Target, FeS cluster biogenesis domain-containing protein: MKCKITRNAAKVLKRELDKEENKDKKLRVLVTHAHGDHAHYGLDLDTPKENDVIVTTDKEIDVILEAGQPFLDGVKIDYLYFPEEGFVITNPSQGNHGDH

Starting nanobody (VHH), numbered sequentially along the chain: QVQLVESGGGSVQAGGSLRLSCAASGSISSFKTLAWFRQAPGKGREGVAVIGKGTFYGDAVKGRFTISQDNAKNTLYLQMNSLKPEDTAMYYCAANRLPLPSLDIDDYPGYAYWGQGTQVTVSS

The two are predicted to dock like this:
Amino acid sequence: MKCKITRNAAKVLKRELDKEENKDKKLRVLVTHAHGDHAHYGLDLDTPKENDVIVTTDKEIDVILEAGQPFLDGVKIDYLYFPEEGFVITNPSQGNHGDH
Amino acid sequence: QVQLVESGGGSVQAGGSLRLSCAASGSISSFKTLAWFRQAPGKGREGVAVIGKGTFYGDAVKGRFTISQDNAKNTLYLQMNSLKPEDTAMYYCAANRLPLPSLDIDDYPGYAYWGQGTQVTVSS
């Protein structure tokens, strides 16, 4: 499974992951809702579970993904500041794009 | 593992008030961002109110709705005043351990925890 985190998202995530309260946690990407070939995603801080895969990104952030969930393979986590500040979670390989 | 359960929905006449509650099975103070979303029949899910570093409201509800939390009771609230028929929707509470930004009108990205919803119906 593959996962990408942009530079902007990594900066925000590292700040949260460096807090003492999160010292044993990793970023989790999950599917919160799915319609046919489209999914909505969530971000959490959690510990790995039995059916999880851990992906180490090139931003030195480990990501927990549920094994065997095709909507999670290829997810991209970005953080935009304009027009509204926030995370954008997409999967370009599954038809869920982060551009407009 | 956290579960969120909404309550307080129901039917009310236009101009009336309702208070929604969202009970958490875990400590609500562990979340950095808490929100209410709603979904009307045949429409997408939209953000209503968010508590994070600040408090934010959707344009349609500003001045009428108030989001609050009670950490001792492990509960998120939505006070809804001056209700209109267009407020008719299924209302969902949502929570996230990461600090999330203001409301996303077209999507609800980033929220990891969701309740099952409570129906609010406002008749003319």

All structures and outcomes below were computed, and none was confirmed by experiment.

## Mutant 1: A112->V

When A112->V was made in CDR3, predicted binding was far better than for the starting design. The alanine had touched only target D44, whereas valine also lay against target L30 and G42. Elsewhere, binder L103 gained contact with target E84, and binder P109 met target H40 and formed a backbone hydrogen bond to target T32. The small branched side chain probably filled spare room and helped seat the loop. This mutant became the template.

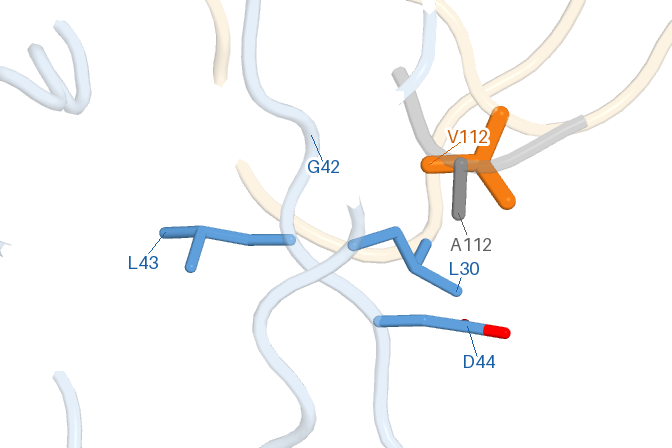
Binder mutation A112->V beside target L30, G42, L43 and D44, with the old side chain in gray, the new one in orange and target residues in blue. Only one of the repeated predictions is pictured each time, with dashes for its possible hydrogen bonds; the discussion ignores those that don't recur across predictions.

## Mutant 2: V112->Y

The mutation V112->Y greatly worsened modelled binding relative to the template. Valine had fitted against target L30, G42 and D44, but the tyrosine mutant could not be placed reliably on the target. The aromatic ring was presumably too large for this spot. V112 was kept.

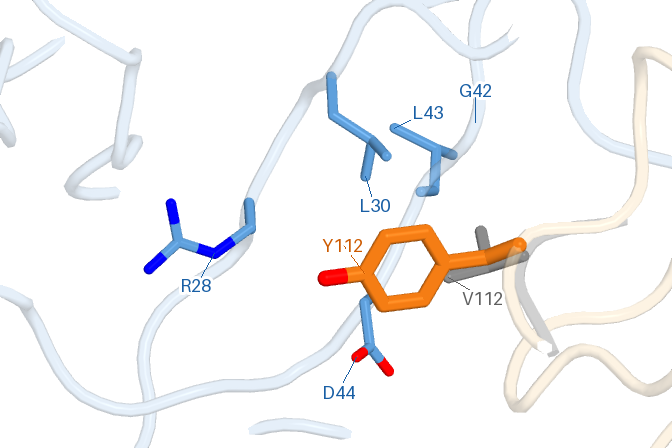
Binder mutation V112->Y with target R28, L30, G42, L43 and D44.

## Mutant 3: D104->V/Y111->F

For the D104->V/Y111->F mutant, predicted affinity held steady. In CDR3, D104 had only grazed target E84, and valine made no consistent contact. Binder residue 111 brushed target T32 with or without its hydroxyl. Neither the carboxylate nor the hydroxyl appeared to contribute much, and the template was unchanged.

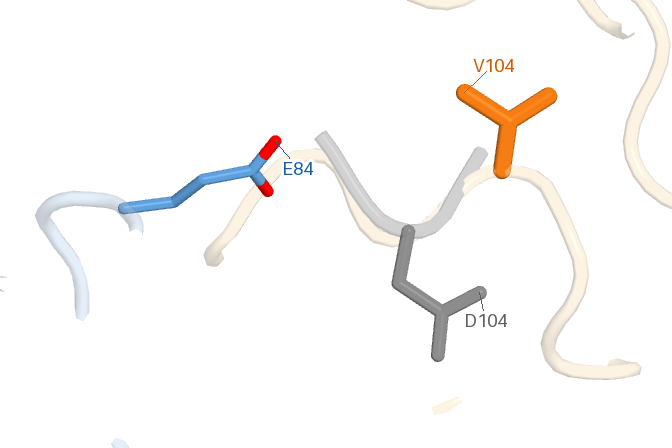
Binder mutation D104->V with target E84.

## Mutant 4: Y111->R

In the predictions, the Y111->R mutant seemed to bind far less strongly than the template. The tyrosine had made only marginal contact with target T32, yet arginine left the binder without a dependable placement. The contacts did not explain this, although an aromatic ring here may have supported the shape of CDR3. Y111 was retained.

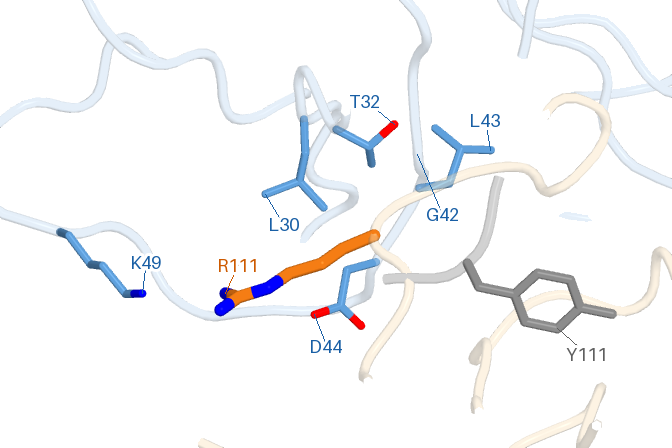
Binder mutation Y111->R, overlaid on the template's pose, with target L30, T32, G42, L43, D44 and K49.

## Mutant 5: K32->Y/V112->L

With K32->Y/V112->L, binding was expected to be far poorer. Replacing K32 in CDR1 removed a positive charge near target K19, while leucine lengthened the side chain that had met target L30, G42 and D44. No reliable complex emerged. Crowding at binder position 112 would agree with the V112->Y result, but the two mutations were not separated. Neither was kept.

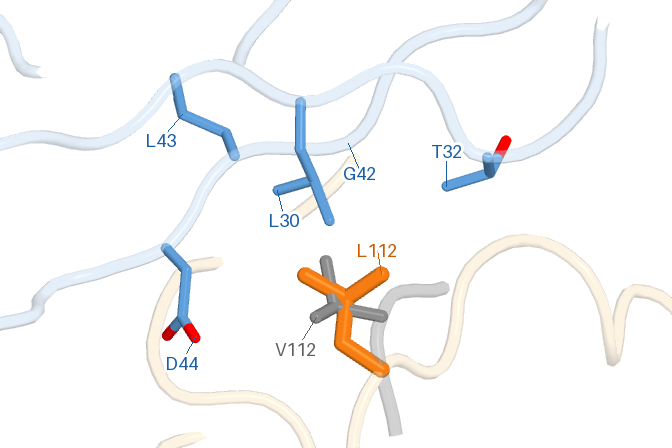
Binder mutation V112->L with target L30, T32, G42, L43 and D44.

## Mutant 6: L100->Q/Y113->W

The CDR3 pair L100->Q/Y113->W worsened predicted binding. Binder L100 had skimmed target E85 and G86, and glutamine skimmed only E85. Tryptophan, like the tyrosine it replaced, rested against target D44 and hydrogen-bonded to it. Binder R97 gained packing against D44, while binder P101 lost contact with target E84. These shifts did not single out either mutation, and both were dropped.

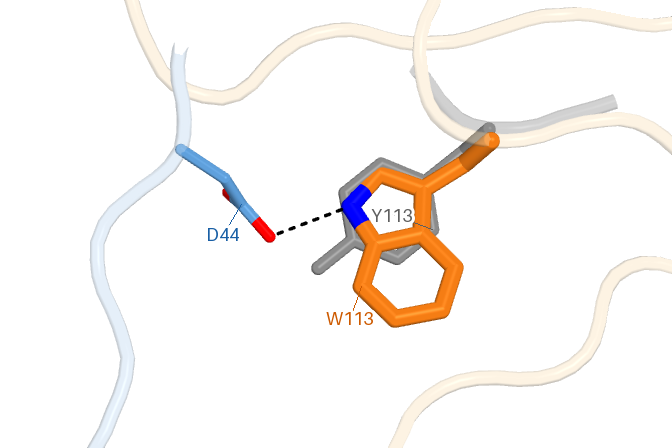
Binder mutation Y113->W with target D44.

## Mutant 7: L98->M

For the L98->M mutant, computed affinity declined. This CDR3 leucine had nestled among target L13, E16, L43, L45 and F87, a largely hydrophobic pocket between helix and strands. Methionine kept all of these but L13. Binder P101 also lost target E84, although binder L103 gained target P83. The flexible, unbranched chain probably filled the pocket less well, and L98 stayed.

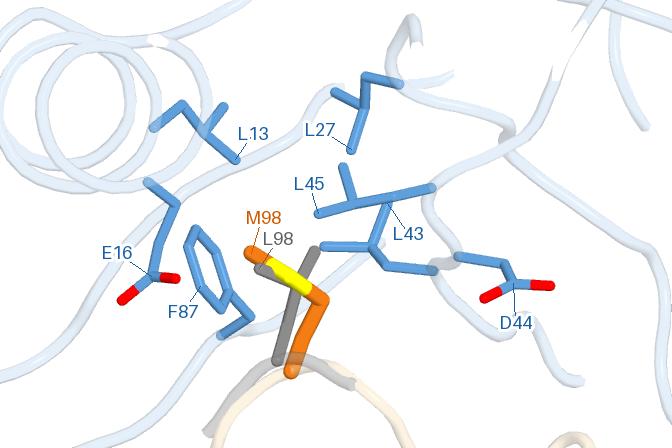
Binder mutation L98->M among target L13, E16, L27, L43, D44, L45 and F87.

## Mutant 8: L103->S/V112->I

The L103->S/V112->I mutant appeared, as modelled, to bind less strongly than the template. Serine in CDR3 traded the leucine's packing against target E84 for backbone and side-chain hydrogen bonds to it. Isoleucine kept target G42 and D44 but lost L30, and binder N96 gained a hydrogen bond to the backbone of target L43. Exceeding valine's size may again have been costly, though the serine could have contributed. The template stood.

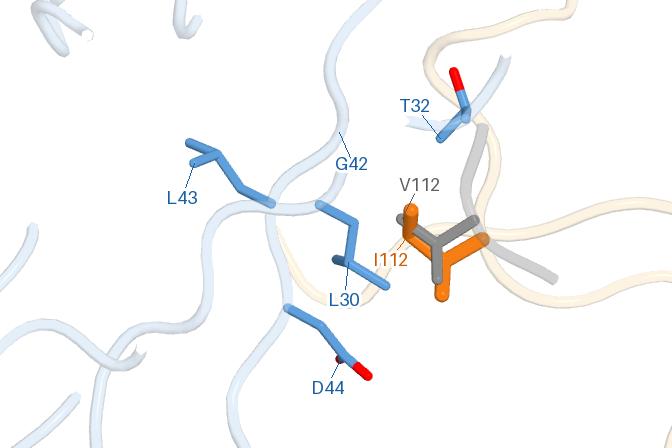
Binder mutation V112->I with target L30, T32, G42, L43 and D44.

## Mutant 9: P99->N

When P99->N was made in CDR3, predicted binding was comparable. The main-chain hydrogen bond with target F87 survived, but the proline's packing against that residue was lost. Asparagine instead hydrogen-bonded to target Y79 and the backbone of target E85, while binder N96 bonded to the backbone of target L43. The polar gains may have merely offset the lost packing. P99 was kept.

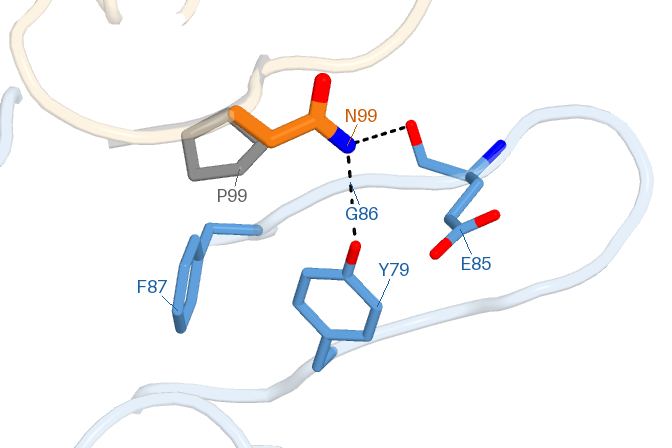
Binder mutation P99->N with target Y79, E85, G86 and F87.

## Mutant 10: L103->I

The mutation L103->I left modelled binding essentially alone. Leucine had leaned on target E84, and isoleucine reached target P83 as well. This target loop seemed to accept either aliphatic shape, and the mutation was not adopted.

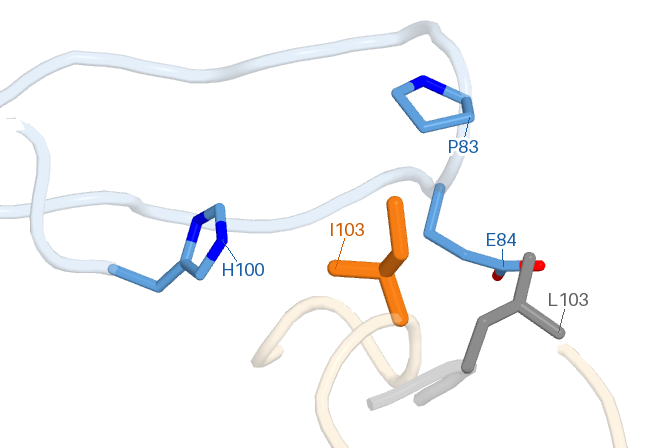
Binder mutation L103->I with target P83, E84 and H100.

## Mutant 11: L98->I

For the L98->I mutant, predicted affinity fell. Isoleucine retained target L43, L45 and F87 and added D44, but lost the helix residues L13 and E16. Binder P99 and P101 also lost their packing against target F87 and E84, respectively. Branching nearer the backbone probably shortened the side chain's reach across the pocket. The template kept leucine.

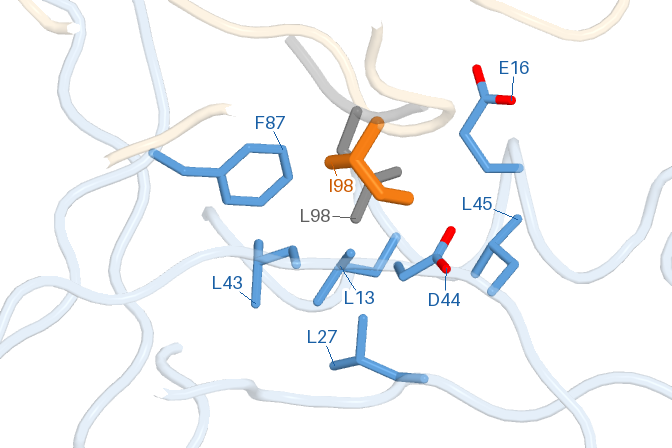
Binder mutation L98->I among target L13, E16, L27, L43, D44, L45 and F87.

## Mutant 12: P109->K

The P109->K mutant was predicted to bind more strongly than the template. Lysine preserved this CDR3 position's backbone hydrogen bond to target T32 and its contact with target H40. It also lay along target H33 and hydrogen-bonded to H40. A long aliphatic stem with a polar tip plausibly suited these histidines better than proline's compact ring. This mutant became the template, carrying both V112 and K109.

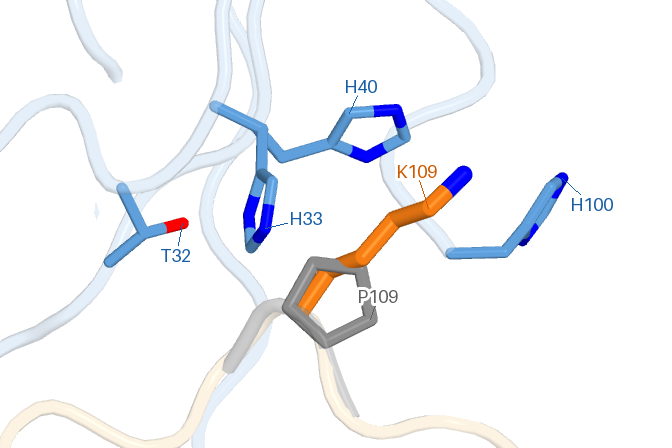
Binder mutation P109->K with target T32, H33, H40 and H100.

## Mutant 13: L98->Y/S102->K

With L98->Y/S102->K, binding was expected to be far poorer than for the new template. Tyrosine gained target D44 but lost L13. Lysine, also in CDR3, kept the backbone hydrogen bond to target E84 but lost the one made by serine's side chain. Binder K109 lost its hydrogen bond to target H40, and binder V112 lost target D44. Binder P99 did gain target G86, and binder R97 no longer sat near the like-charged target K25. A hydroxyl in the hydrophobic pocket may have displaced the loop, but neither mutation was tested alone. Both were discarded.

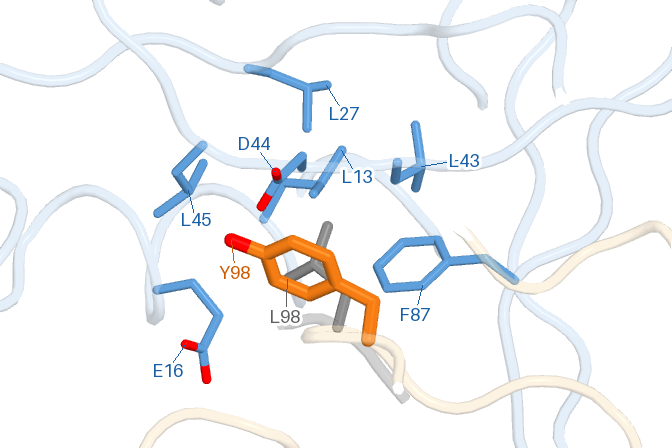
Binder mutation L98->Y among target L13, E16, L27, L43, D44, L45 and F87.

## Mutant 14: L100->V/S102->A

The pair L100->V/S102->A made little difference to computed binding. Valine stayed at the fringe, grazing target E85 but no longer G86. Alanine kept only the backbone hydrogen bond to target E84, suggesting that serine's hydroxyl was dispensable. The template was unchanged.

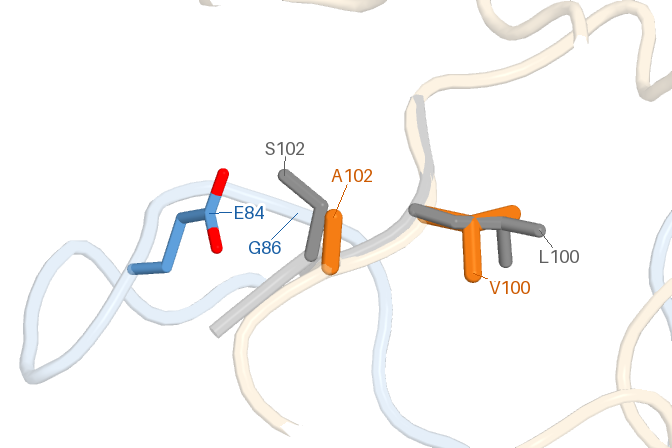
Binder mutations L100->V/S102->A with target E84 and G86.

## Mutant 15: Y108->W

For the Y108->W mutant, predicted affinity stayed level. This CDR3 tyrosine had made no persistent contact, and the larger indole only brushed target H33, probably burying too little surface to matter. Y108 was retained.

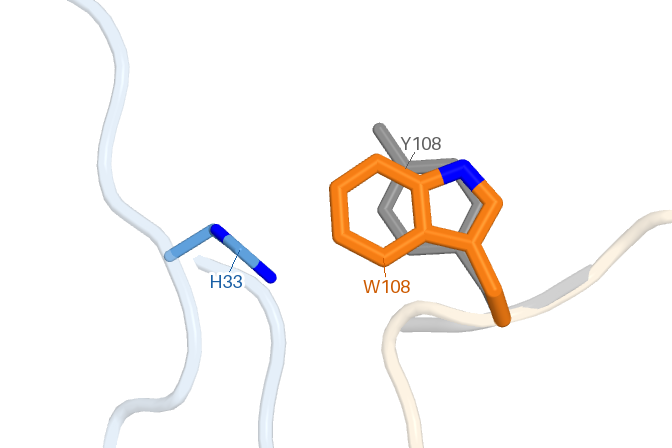
Binder mutation Y108->W with target H33.

## Mutant 16: S102->R

As modelled, the S102->R mutant seemed to bind about as strongly as the template. Arginine kept the backbone hydrogen bond to target E84 and replaced serine's side-chain bond with a salt bridge. Pairing charges on a loop may barely have repaid the cost of shedding water and ordering a long side chain. S102 stayed.

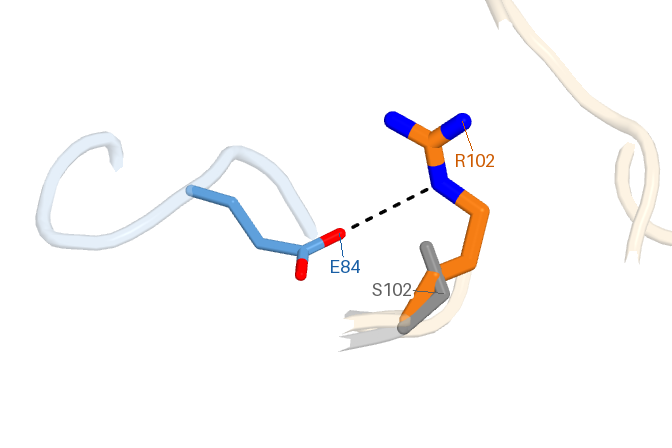
Binder mutation S102->R with target E84.

## Mutant 17: L103->P/Y113->R

When L103->P/Y113->R was made, predicted binding was far poorer. In this template, binder L103 had rested against target P83 and E84, with a backbone hydrogen bond to E84. Proline, which lacks an amide hydrogen, made no lasting contact, and binder S102 also lost its backbone bond to E84. Arginine replaced the tyrosine's packing and hydrogen bond at target D44 with a salt bridge. New contacts of binder P101 with target F87 and binder V112 with target L43 did not compensate. Either mutation could have caused the decline, and neither was kept.

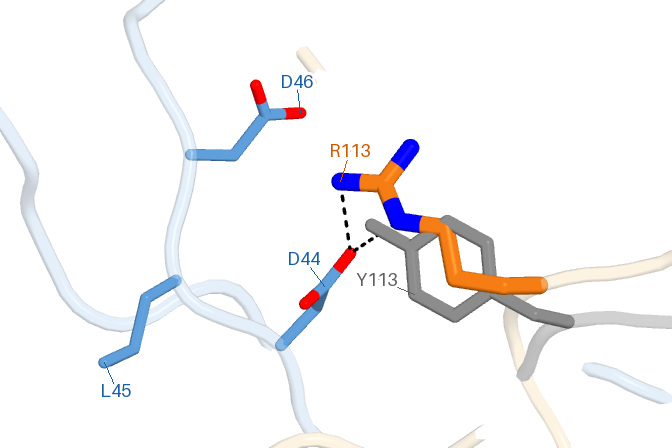
Binder mutation Y113->R with target D44, L45 and D46.

## Mutant 18: T33->V/L98->F

The pair T33->V/L98->F improved predicted binding. Binder residue 33, in CDR1, had no regular target contact before or after. Phenylalanine kept all of the leucine's partners, including target L13, and added target L27 and D44. Binder P101 gained target F87, while binder S102 and L103 lost their backbone hydrogen bonds to target E84. Fuller nonpolar filling of the pocket was a plausible cause, although an indirect effect of V33 could not be excluded. Both mutations were carried forward.

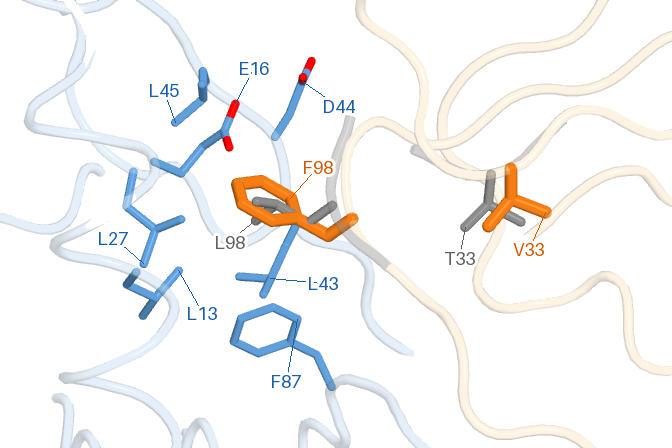
Binder mutations T33->V/L98->F with target L13, E16, L27, L43, D44, L45 and F87.

## The final design and the target's preferences

The best design overall carried T33->V/L98->F/P109->K/A112->V. Its interface was modelled with confidence, and it was predicted to bind far better than the starting nanobody.

Final sequence: QVQLVESGGGSVQAGGSLRLSCAASGSISSFKVLAWFRQAPGKGREGVAVIGKGTFYGDAVKGRFTISQDNAKNTLYLQMNSLKPEDTAMYYCAANRFPLPSLDIDDYKGYVYWGQGTQVTVSS

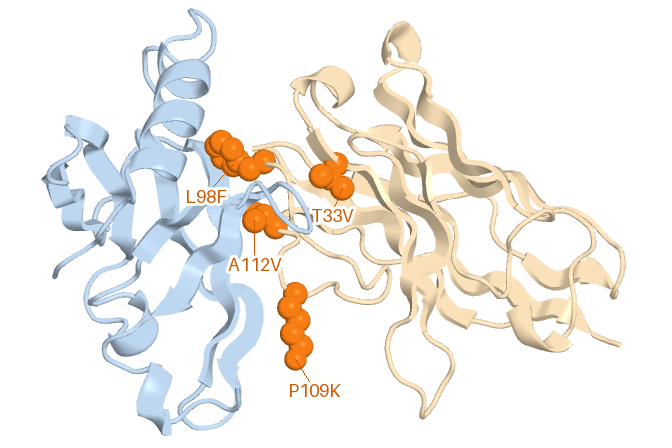
The whole final complex, with the target in pale blue, the binder in pale orange and the side chains that differ from the start as orange spheres.

CDR3 carried most of the interface, supported by salt bridges from binder K32 and K53 to target E16 and E85, respectively. At binder position 98, the predictions favored a large nonpolar side chain that reached target L13 as well as L43, L45 and F87. Phenylalanine, introduced alongside V33, fared best, followed by leucine. At binder position 112 they favored valine, against target L30, G42 and D44, and at 109 lysine, against target H33 and H40. The favored design also retained an aromatic residue at 111, the main-chain bond from binder P99 to target F87, and binder R97 and Y113 around target D44.

The predictions argued against methionine or isoleucine at binder position 98, alanine or tyrosine at 112, and arginine at 111. Tyrosine at 98, leucine or isoleucine at 112, serine or proline at 103, and tryptophan or arginine at 113 were also disfavored, though only within double mutants. The substitutions tried at 99, 104 and 108 were tolerated, as were valine at 100 and alanine or arginine at 102. Extra polar bonds to the target's E84 and E85 loop brought no predicted gain, so this target appeared chiefly to reward side chains that fitted closely against its strands and the adjoining hydrophobic pocket.